# Design review: nanobody mutations against a YdhG-like protein

The target is a YdhG-like domain-containing protein from Cytophagia, and the sequence used may cover just one domain. The binding site combined helical surface with neighbouring loops, including one near the C-terminus.

Target sequence: MEEELFNQVRDTIISKHPEVTEGTMMSSPGIQLKGKNFAFFYKRSLTVRLGRDFEPESEGIHKYELLNPFKTKPPLKDWFVISYEEAEKWPMLAEIALNQMRSSK

Starting nanobody (VHH) sequence: EVQLVESGGGVVQPGGSLRLSCAASGFDFFISSNYWYRQAAGIERELIASINVFRRTNYVDSVKGRFTISRDNSENTMYLQMNSLRAEDTGLYYCAARLYRGGSYEYYWGQGTLVTVSS

Predicted starting complex, target first:
Amino acid sequence: MEEELFNQVRDTIISKHPEVTEGTMMSSPGIQLKGKNFAFFYKRSLTVRLGRDFEPESEGIHKYELLNPFKTKPPLKDWFVISYEEAEKWPMLAEIALNQMRSSK
Amino acid sequence: EVQLVESGGGVVQPGGSLRLSCAASGFDFFISSNYWYRQAAGIERELIASINVFRRTNYVDSVKGRFTISRDNSENTMYLQMNSLRAEDTGLYYCAARLYRGGSYEYYWGQGTLVTVSS
């Protein structure tokens, strides 16, 4: 269900953008631009690199958290774990993360 | 360079219709949130219609049921269909975009197109 939707999102964005490929991150399915992950399937969720200044609430996204791979440190500020409760937003969030990575320095 | 160019304004009788266009260059409407504002003489710009990055639309009460925002991604153009126009709809109509790229939010405005509703 969750992973099936992630796979559909991945396949769709790859079909639209030839430079985008499958990958892995943290032993989970991922999506890459030129070898760098911008999205992966984690905690039954779409996890996307949107950047630290992304404003989820102003975009109408309410069921999310920051990715935290640490025990005792604050979470990463640029990766967002987007709940399946926001599943209808997953395709566009992958596109936003891709667009962000294309415009990064 | 980013540009938004409005067109389709004009003079129309009450009860008439107009279709405004906003053509974008330098970015894709597809990946942005987009807005129509209007400004009547002597008052501040008013947001009247929006379509967000997730395709959800919102309208102020005074235009609901009469105005429809839409986009044509293949033409990179946004539209405002205005039906049942009233004298109070007279004003300068602006399109605007909010785009998240390069690690920040960017905001762009068009120059405006004039709509006059008069008998």

All structures and binding outcomes here came from computation, not experiment. Numbering runs sequentially along each chain rather than following an antibody scheme. Each trial mutated the best design so far, called the template.

At the start, the binder's first two recognition loops, CDR1 and CDR2, placed Phe30, Ile31, Val53 and Phe54 on the surface around target Met92. CDR3 reached the target's Leu50 to Glu59 stretch and the region around its Gln100.

## Trial 1: p.Ile31Thr and p.Tyr100Val

Combining p.Ile31Thr in CDR1 with p.Tyr100Val in CDR3 gave a large predicted loss. Binder Ile31 had rested on target Asn99, while Tyr100 had hydrogen-bonded to the backbone of target Leu50 and Phe54 and lain against those residues, Asp53 and Gln100. The variant could not be placed reliably. Valine lacks tyrosine's reach and hydroxyl, but either mutation could have contributed.

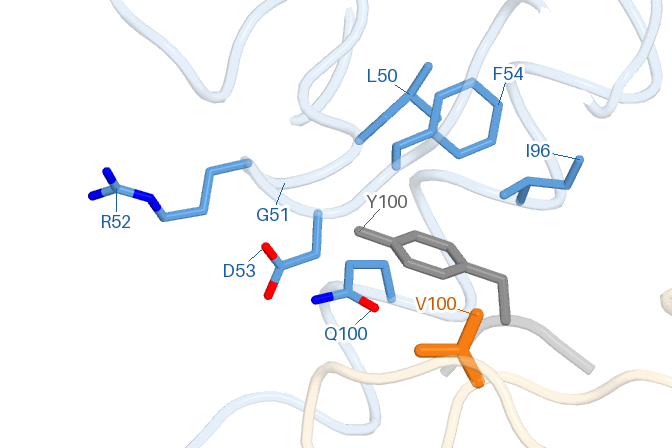
Binder p.Tyr100Val overlaid on the template's pose near target Leu50, Phe54 and Gln100, with the old side chain gray, the new one orange and target residues blue. Here and below, any dashes link polar atoms that lie close in one sampled model; the discussion ignores those that don't recur across predictions.

## Trial 2: p.Phe30Trp and p.Tyr105Met

With p.Phe30Trp in CDR1 and p.Tyr105Met in CDR3, the binder came out ahead in the prediction and became the template. The larger ring at position 30 still covered target Met92 and Glu95. Binder Met105 only grazed target Asp53, giving up tyrosine's contacts with target Phe54, Glu55 and Glu59.

Target Glu59 found new partners: binder Ser33 and Tyr100 hydrogen-bonded to its side chain, and binder Asn52 to its backbone. Tyr100 also left target Leu50 and Asp53. This rearrangement may explain the gain, though neither mutation can be credited alone.

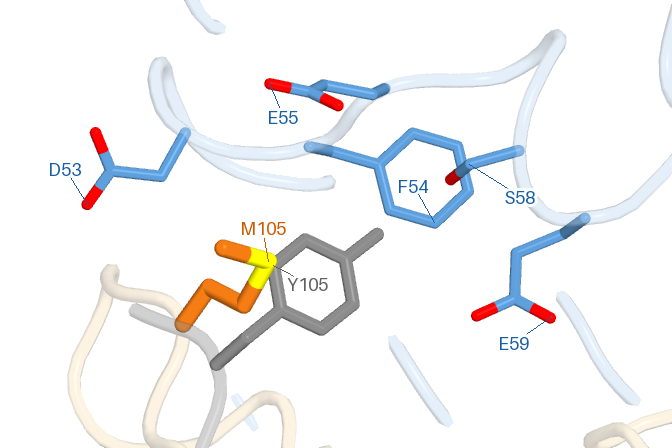
Binder p.Tyr105Met beside target Asp53, Phe54, Glu55 and Glu59.

## Trial 3: p.Tyr100Leu

The CDR3 mutation p.Tyr100Leu was expected to reduce affinity sharply. Leucine stayed against target Phe54 and Gln100 and reached Leu50, but lost the packing on target Glu59 and Ile96 and the hydrogen bonds to Glu59 and Asn99. Binder Arg101 also released target Gln100. Hydrophobic bulk alone seemed insufficient where tyrosine had offered both a ring and a hydroxyl.

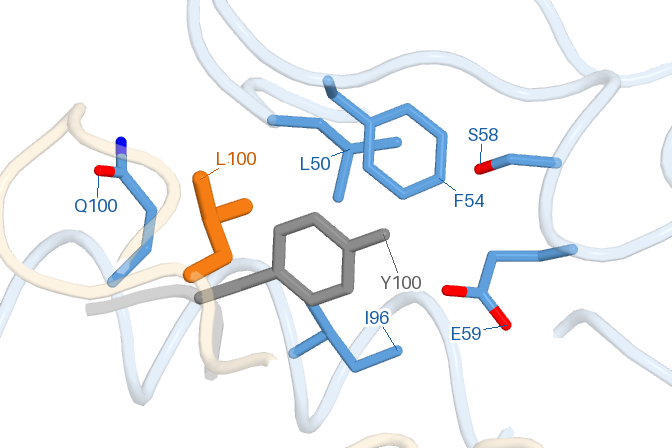
Binder p.Tyr100Leu among target Leu50, Phe54, Glu59, Ile96 and Gln100.

## Trial 4: p.Phe54Val and p.Arg98Val

Computed binding fell steeply with p.Phe54Val in CDR2 and p.Arg98Val in CDR3, and no dependable bound arrangement emerged. Binder Phe54 had nestled among target Glu59, Ile61, Lys89, Met92 and Leu93. Binder Arg98 had hydrogen-bonded to target Ser58 and formed a salt bridge with Glu59. Short, uncharged valine probably filled neither role, although the effects were not separated.

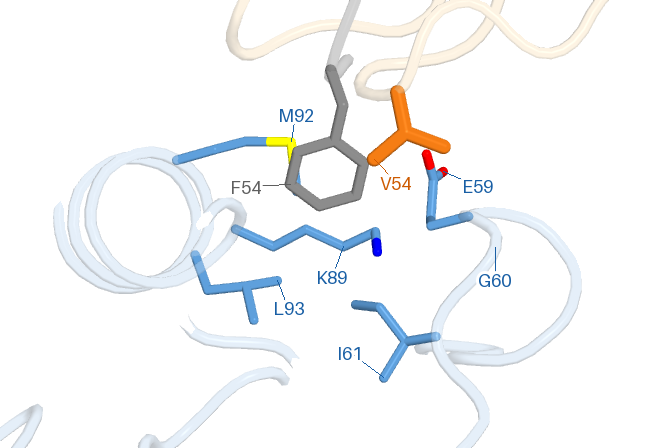
Binder p.Phe54Val facing target Ile61, Lys89, Met92 and Leu93.

## Trial 5: p.Arg101Pro

In CDR3, p.Arg101Pro was predicted to be very harmful. Arginine had leaned on target Ser104 and bonded through its backbone to target Gln100, whereas proline merely brushed target Ser103. Binder Tyr100 also lost hold of target Glu59 and Ile96. Proline has no backbone NH and restricts loop geometry, which may have displaced its neighbour.

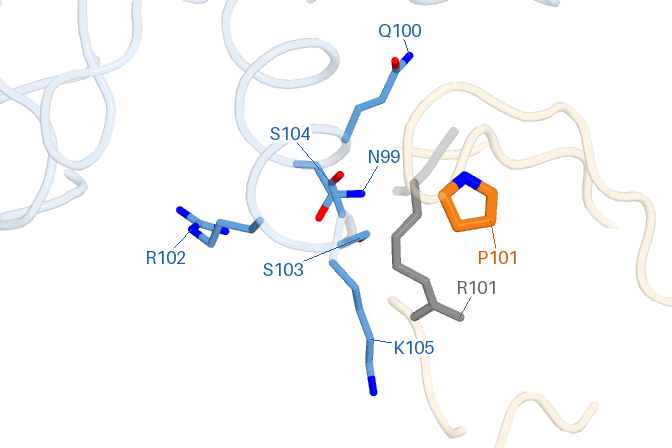
Binder p.Arg101Pro near target Gln100, Ser103 and Ser104.

## Trial 6: p.Trp30Lys

A large predicted loss followed p.Trp30Lys in CDR1. Tryptophan had covered target Met92 and Glu95, and with lysine the binder's position became uncertain. Although lysine could in principle pair with that glutamate, this patch appeared to favor a broad ring over a flexible, charged chain.

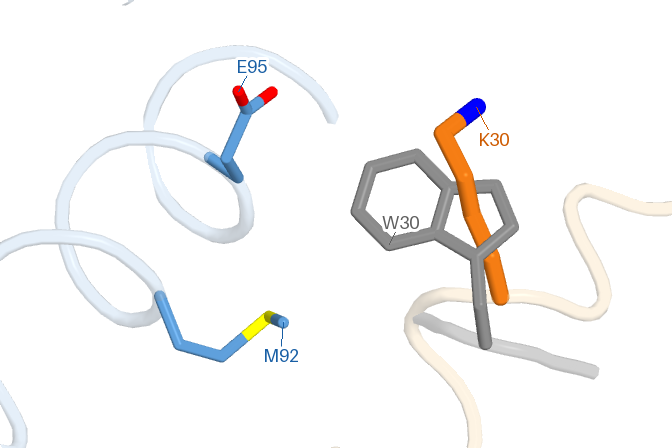
Binder p.Trp30Lys overlaid on the template's pose beside target Met92 and Glu95.

## Trial 7: p.Ile31Leu and p.Glu106Leu

The variant carrying p.Ile31Leu in CDR1 and p.Glu106Leu in CDR3 came out behind in the prediction. Binder Leu31 still touched target Asn99 but missed Glu95 and Ile96, which isoleucine had reached. Binder Leu106 could not replace glutamate's hydrogen bond to target Ser104 and found no lasting contact. Altered branching, the lost polar group or both may have been responsible.

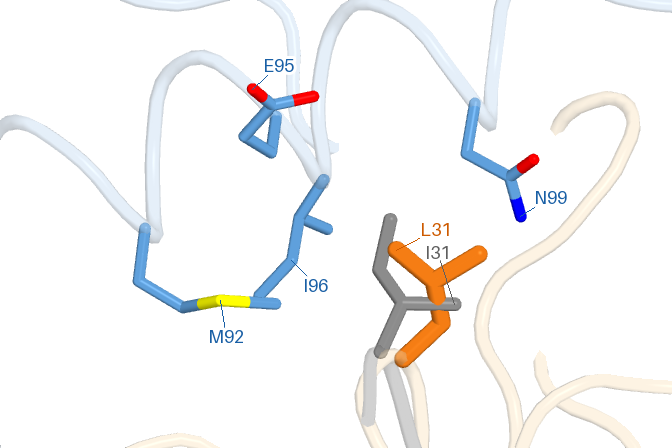
Binder p.Ile31Leu alongside target Glu95, Ile96 and Asn99.

## Trial 8: p.Arg101Tyr and p.Met105Tyr

Together, the CDR3 mutations p.Arg101Tyr and p.Met105Tyr were expected to reduce affinity greatly. Binder Tyr101 lay against target Asn99 and Ser103 without arginine's backbone bond to Gln100. The restored Tyr105 regained target Phe54 and Glu55, while binder Tyr100 shifted from target Glu59 and Ile96 back to Leu50 and Asp53. The added aromatic contacts apparently did not make up for this partial return to the starting arrangement.

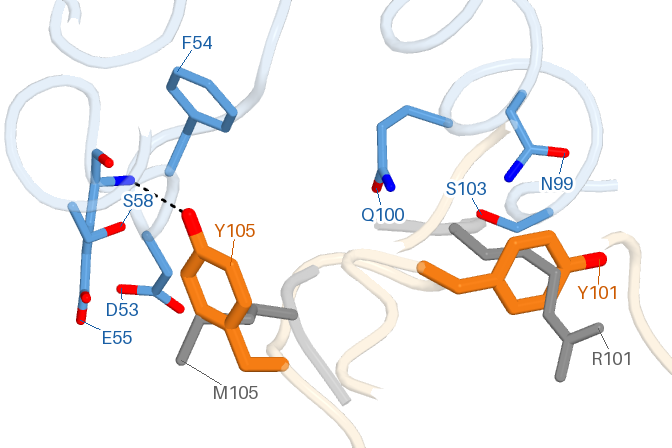
Binder p.Arg101Tyr and p.Met105Tyr with target Phe54, Glu55, Asn99 and Ser103.

## Trial 9: p.Arg101Lys

With p.Arg101Lys in CDR3, computed binding went down markedly. Lysine preserved the charge and the backbone bond to target Gln100, though not the packing on target Ser104. Further along, binder Gly102 lost a backbone hydrogen bond to target Arg102, and binder Gly103 and Ser104 lost bonds to target Gln100. Arginine may therefore support the loop's shape in a way that charge alone cannot.

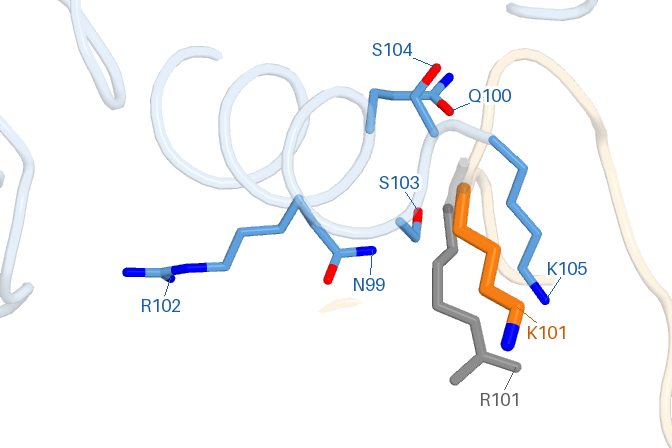
Binder p.Arg101Lys near target Gln100, Arg102 and Ser104.

## Trial 10: p.Arg98Gln and p.Tyr100Gln

Pairing p.Arg98Gln with p.Tyr100Gln in CDR3 left the binder far behind in the prediction, without a trustworthy pose. Both original residues had engaged target Glu59. Glutamine can hydrogen-bond, but it offers neither arginine's charge nor the ring that had met target Phe54 and Ile96. Either deficit might account for the result.

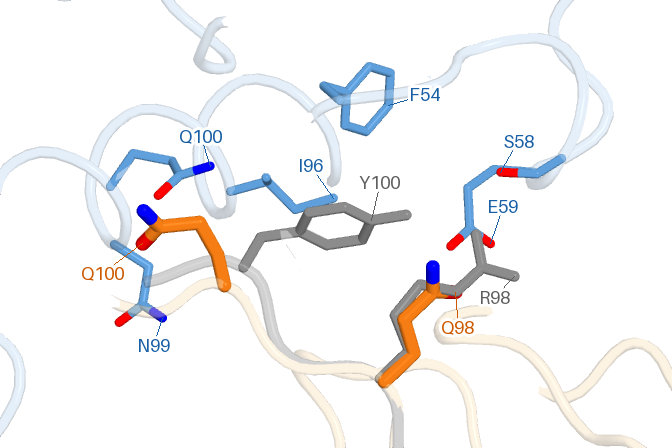
Binder p.Arg98Gln and p.Tyr100Gln overlaid on the template's pose near target Phe54, Ser58, Glu59 and Ile96.

## Trial 11: p.Arg98Lys

The CDR3 mutation p.Arg98Lys was expected to enhance affinity, and it joined Trp30 and Met105 in the template. Like arginine, lysine hydrogen-bonded to target Ser58 and formed a salt bridge with target Glu59. Its smaller charged tip may have fitted more easily, but the unchanged contacts did not explain the gain.

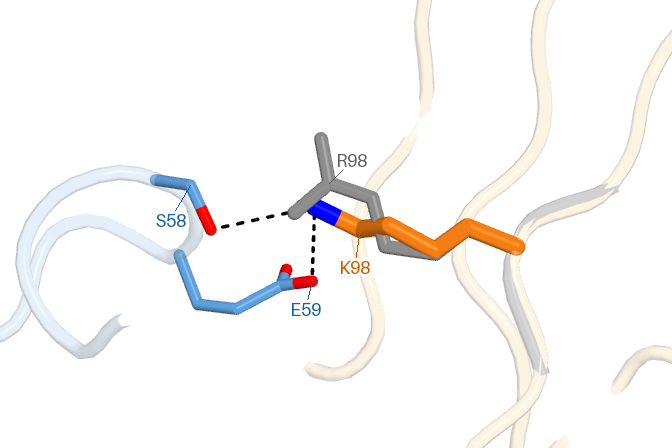
Binder p.Arg98Lys facing target Ser58 and Glu59.

## Trial 12: p.Trp30Phe and p.Arg101Val

Introducing p.Trp30Phe in CDR1 with p.Arg101Val in CDR3 produced a large predicted loss. Phenylalanine still covered target Met92 and Glu95, but binder Ile31 slipped off target Glu95 and Ile96. Binder Val101 exchanged the backbone bond to target Gln100 for packing on target Ser103, and binder Tyr100 no longer rested on target Glu59. New contacts elsewhere did not compensate. The result matched other replacements of Arg101, though position 30 may also have mattered.

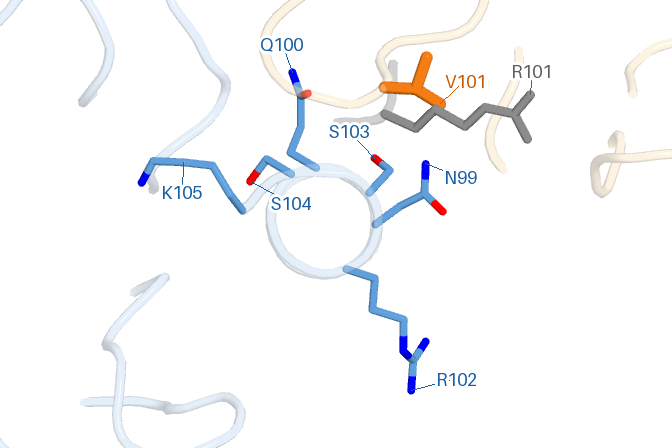
Binder p.Arg101Val beside target Gln100 and Ser103.

## Trial 13: p.Phe54Lys

In CDR2, p.Phe54Lys was predicted to be severely harmful, and the complex could not be modelled with confidence. The mutation put a charge where a ring had fitted against target Ile61, Met92 and Leu93, close to the positive target Lys89. Lost hydrophobic packing, a plausible cost of the earlier valine too, may have been compounded by repulsion.

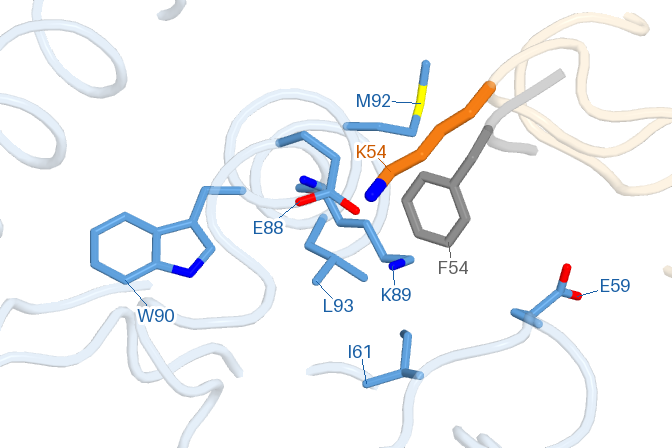
Binder p.Phe54Lys overlaid on the template's pose among target Ile61, Lys89, Met92 and Leu93.

## Trial 14: p.Leu99His and p.Gly103His

Computed binding dropped heavily with p.Leu99His and p.Gly103His in CDR3. Binder position 99 only skimmed target Asn99, before and after. Binder His103 leaned on target Ser104 in place of glycine's backbone bonds to target Gln100, and binder Gly102 and Ser104 also lost bonds to that glutamine. Glycine's size and flexibility probably suited this close approach, although its replacement was not tested alone.

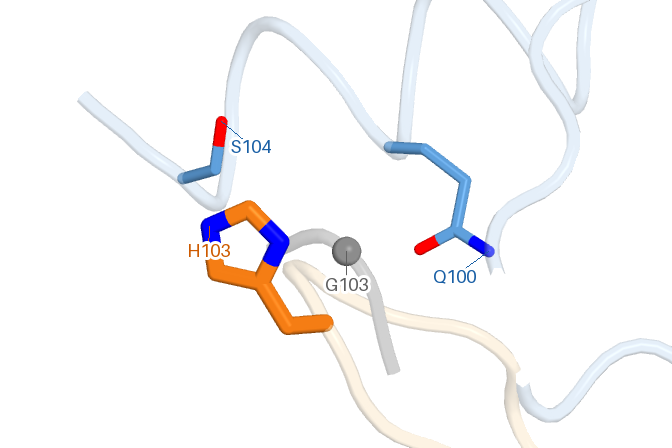
Binder p.Gly103His near target Gln100 and Ser104.

## Trial 15: p.Ser33Arg

The CDR1 mutation p.Ser33Arg came out far behind in the prediction. Arginine replaced serine's hydrogen bond to target Glu59 with a salt bridge and bonded to the backbone of target Ser58. Binder Lys98, however, lost its links to those same residues. The new salt bridge seemed to come at the expense of an established one.

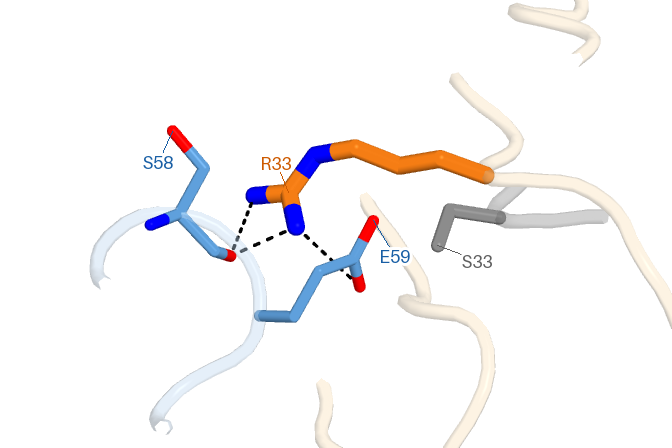
Binder p.Ser33Arg facing target Ser58 and Glu59.

## Trial 16: p.Ser33Asn

At the same CDR1 position, p.Ser33Asn was expected to reduce affinity substantially. Serine had hydrogen-bonded to target Glu59, but the variant gave no reliable pose for comparison. Taken with the arginine result, this suggested that the position had room for only a small polar group.

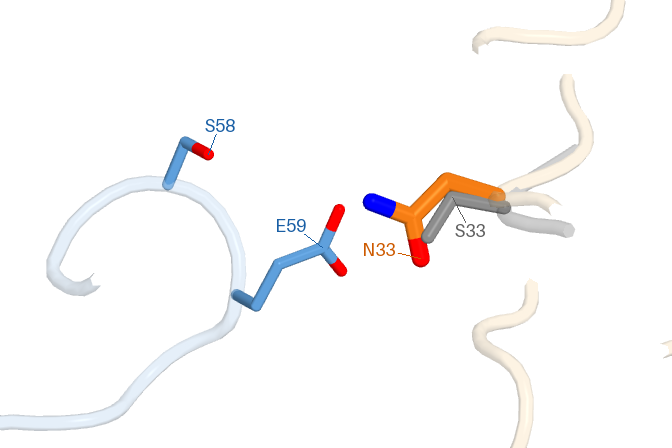
Binder p.Ser33Asn overlaid on the template's pose beside target Ser58 and Glu59.

## Trial 17: p.Ser104Lys

In CDR3, p.Ser104Lys was predicted to be harmless but no real improvement, so it was not carried forward. The backbone bond to target Gln100 persisted, and binder Met105 gained packing and a backbone bond with target Asp53. Because binder position 104 acted through its main chain, its side chain probably mattered little.

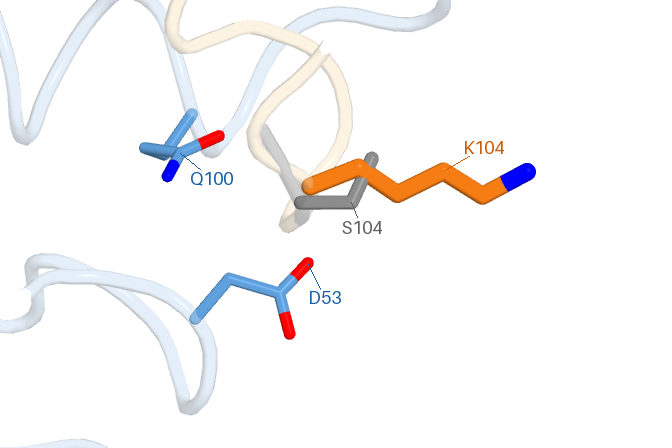
Binder p.Ser104Lys near target Asp53 and Gln100.

## Trial 18: p.Leu99Ile

Computed binding stayed about level with p.Leu99Ile in CDR3, and the template was retained. Leucine's glancing contact with target Asn99 disappeared, while binder Ser104 gained a hydrogen bond to target Asp53. A similar hydrophobic residue was presumably tolerated because this position hardly met the target.

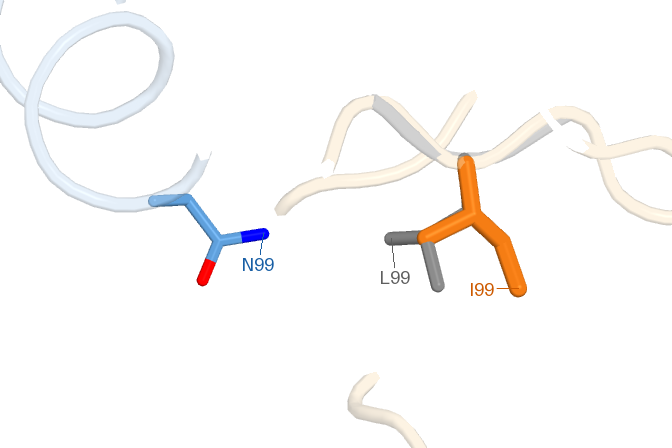
Binder p.Leu99Ile beside target Asn99.

## The resulting design: p.Phe30Trp, p.Arg98Lys and p.Tyr105Met

The best design overall was the template from trial 11. It came out ahead of the starting nanobody in the prediction, with a confidently modelled interface.

Final sequence: EVQLVESGGGVVQPGGSLRLSCAASGFDFWISSNYWYRQAAGIERELIASINVFRRTNYVDSVKGRFTISRDNSENTMYLQMNSLRAEDTGLYYCAAKLYRGGSMEYYWGQGTLVTVSS

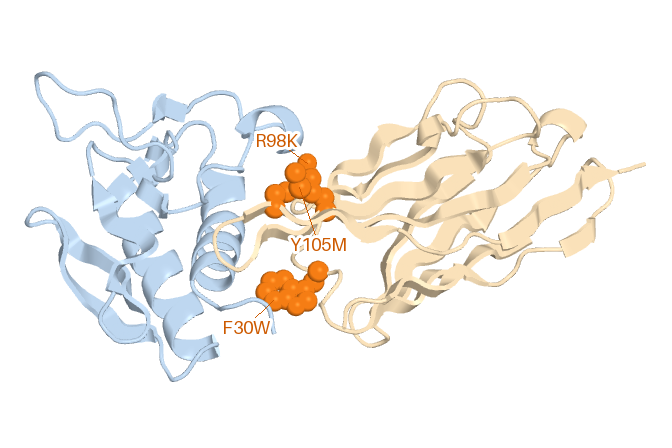
The whole final complex, with the target pale blue, the binder pale orange and the side chains from p.Phe30Trp, p.Arg98Lys and p.Tyr105Met as orange spheres.

## What this target wants from a binder

On the helical surface, the predictions favored hydrophobic side chains: binder Phe54 against target Ile61, Met92 and Leu93, an aromatic ring at binder position 30 over target Met92 and Glu95, and binder Ile31 beside target Ile96. Around target Glu59, they favored a polar network of binder residues, comprising a small Ser33, Asn52, the hydroxyl of Tyr100 and a positive residue at 98, preferably lysine. Binder Met105 accompanied this network, but its predicted benefit was seen only together with Trp30.

Near target Gln100, the predictions favored backbone hydrogen bonds from binder residues 101 to 104, with Arg101 and the glycines that follow it preserved. Binder positions 99 and 104 tolerated isoleucine and lysine, respectively. The changes to avoid, by these predictions, were lysine at binder position 30 or 54, a larger residue at 33, any of the tested replacements for Tyr100 or Arg101, and probably added bulk at 103.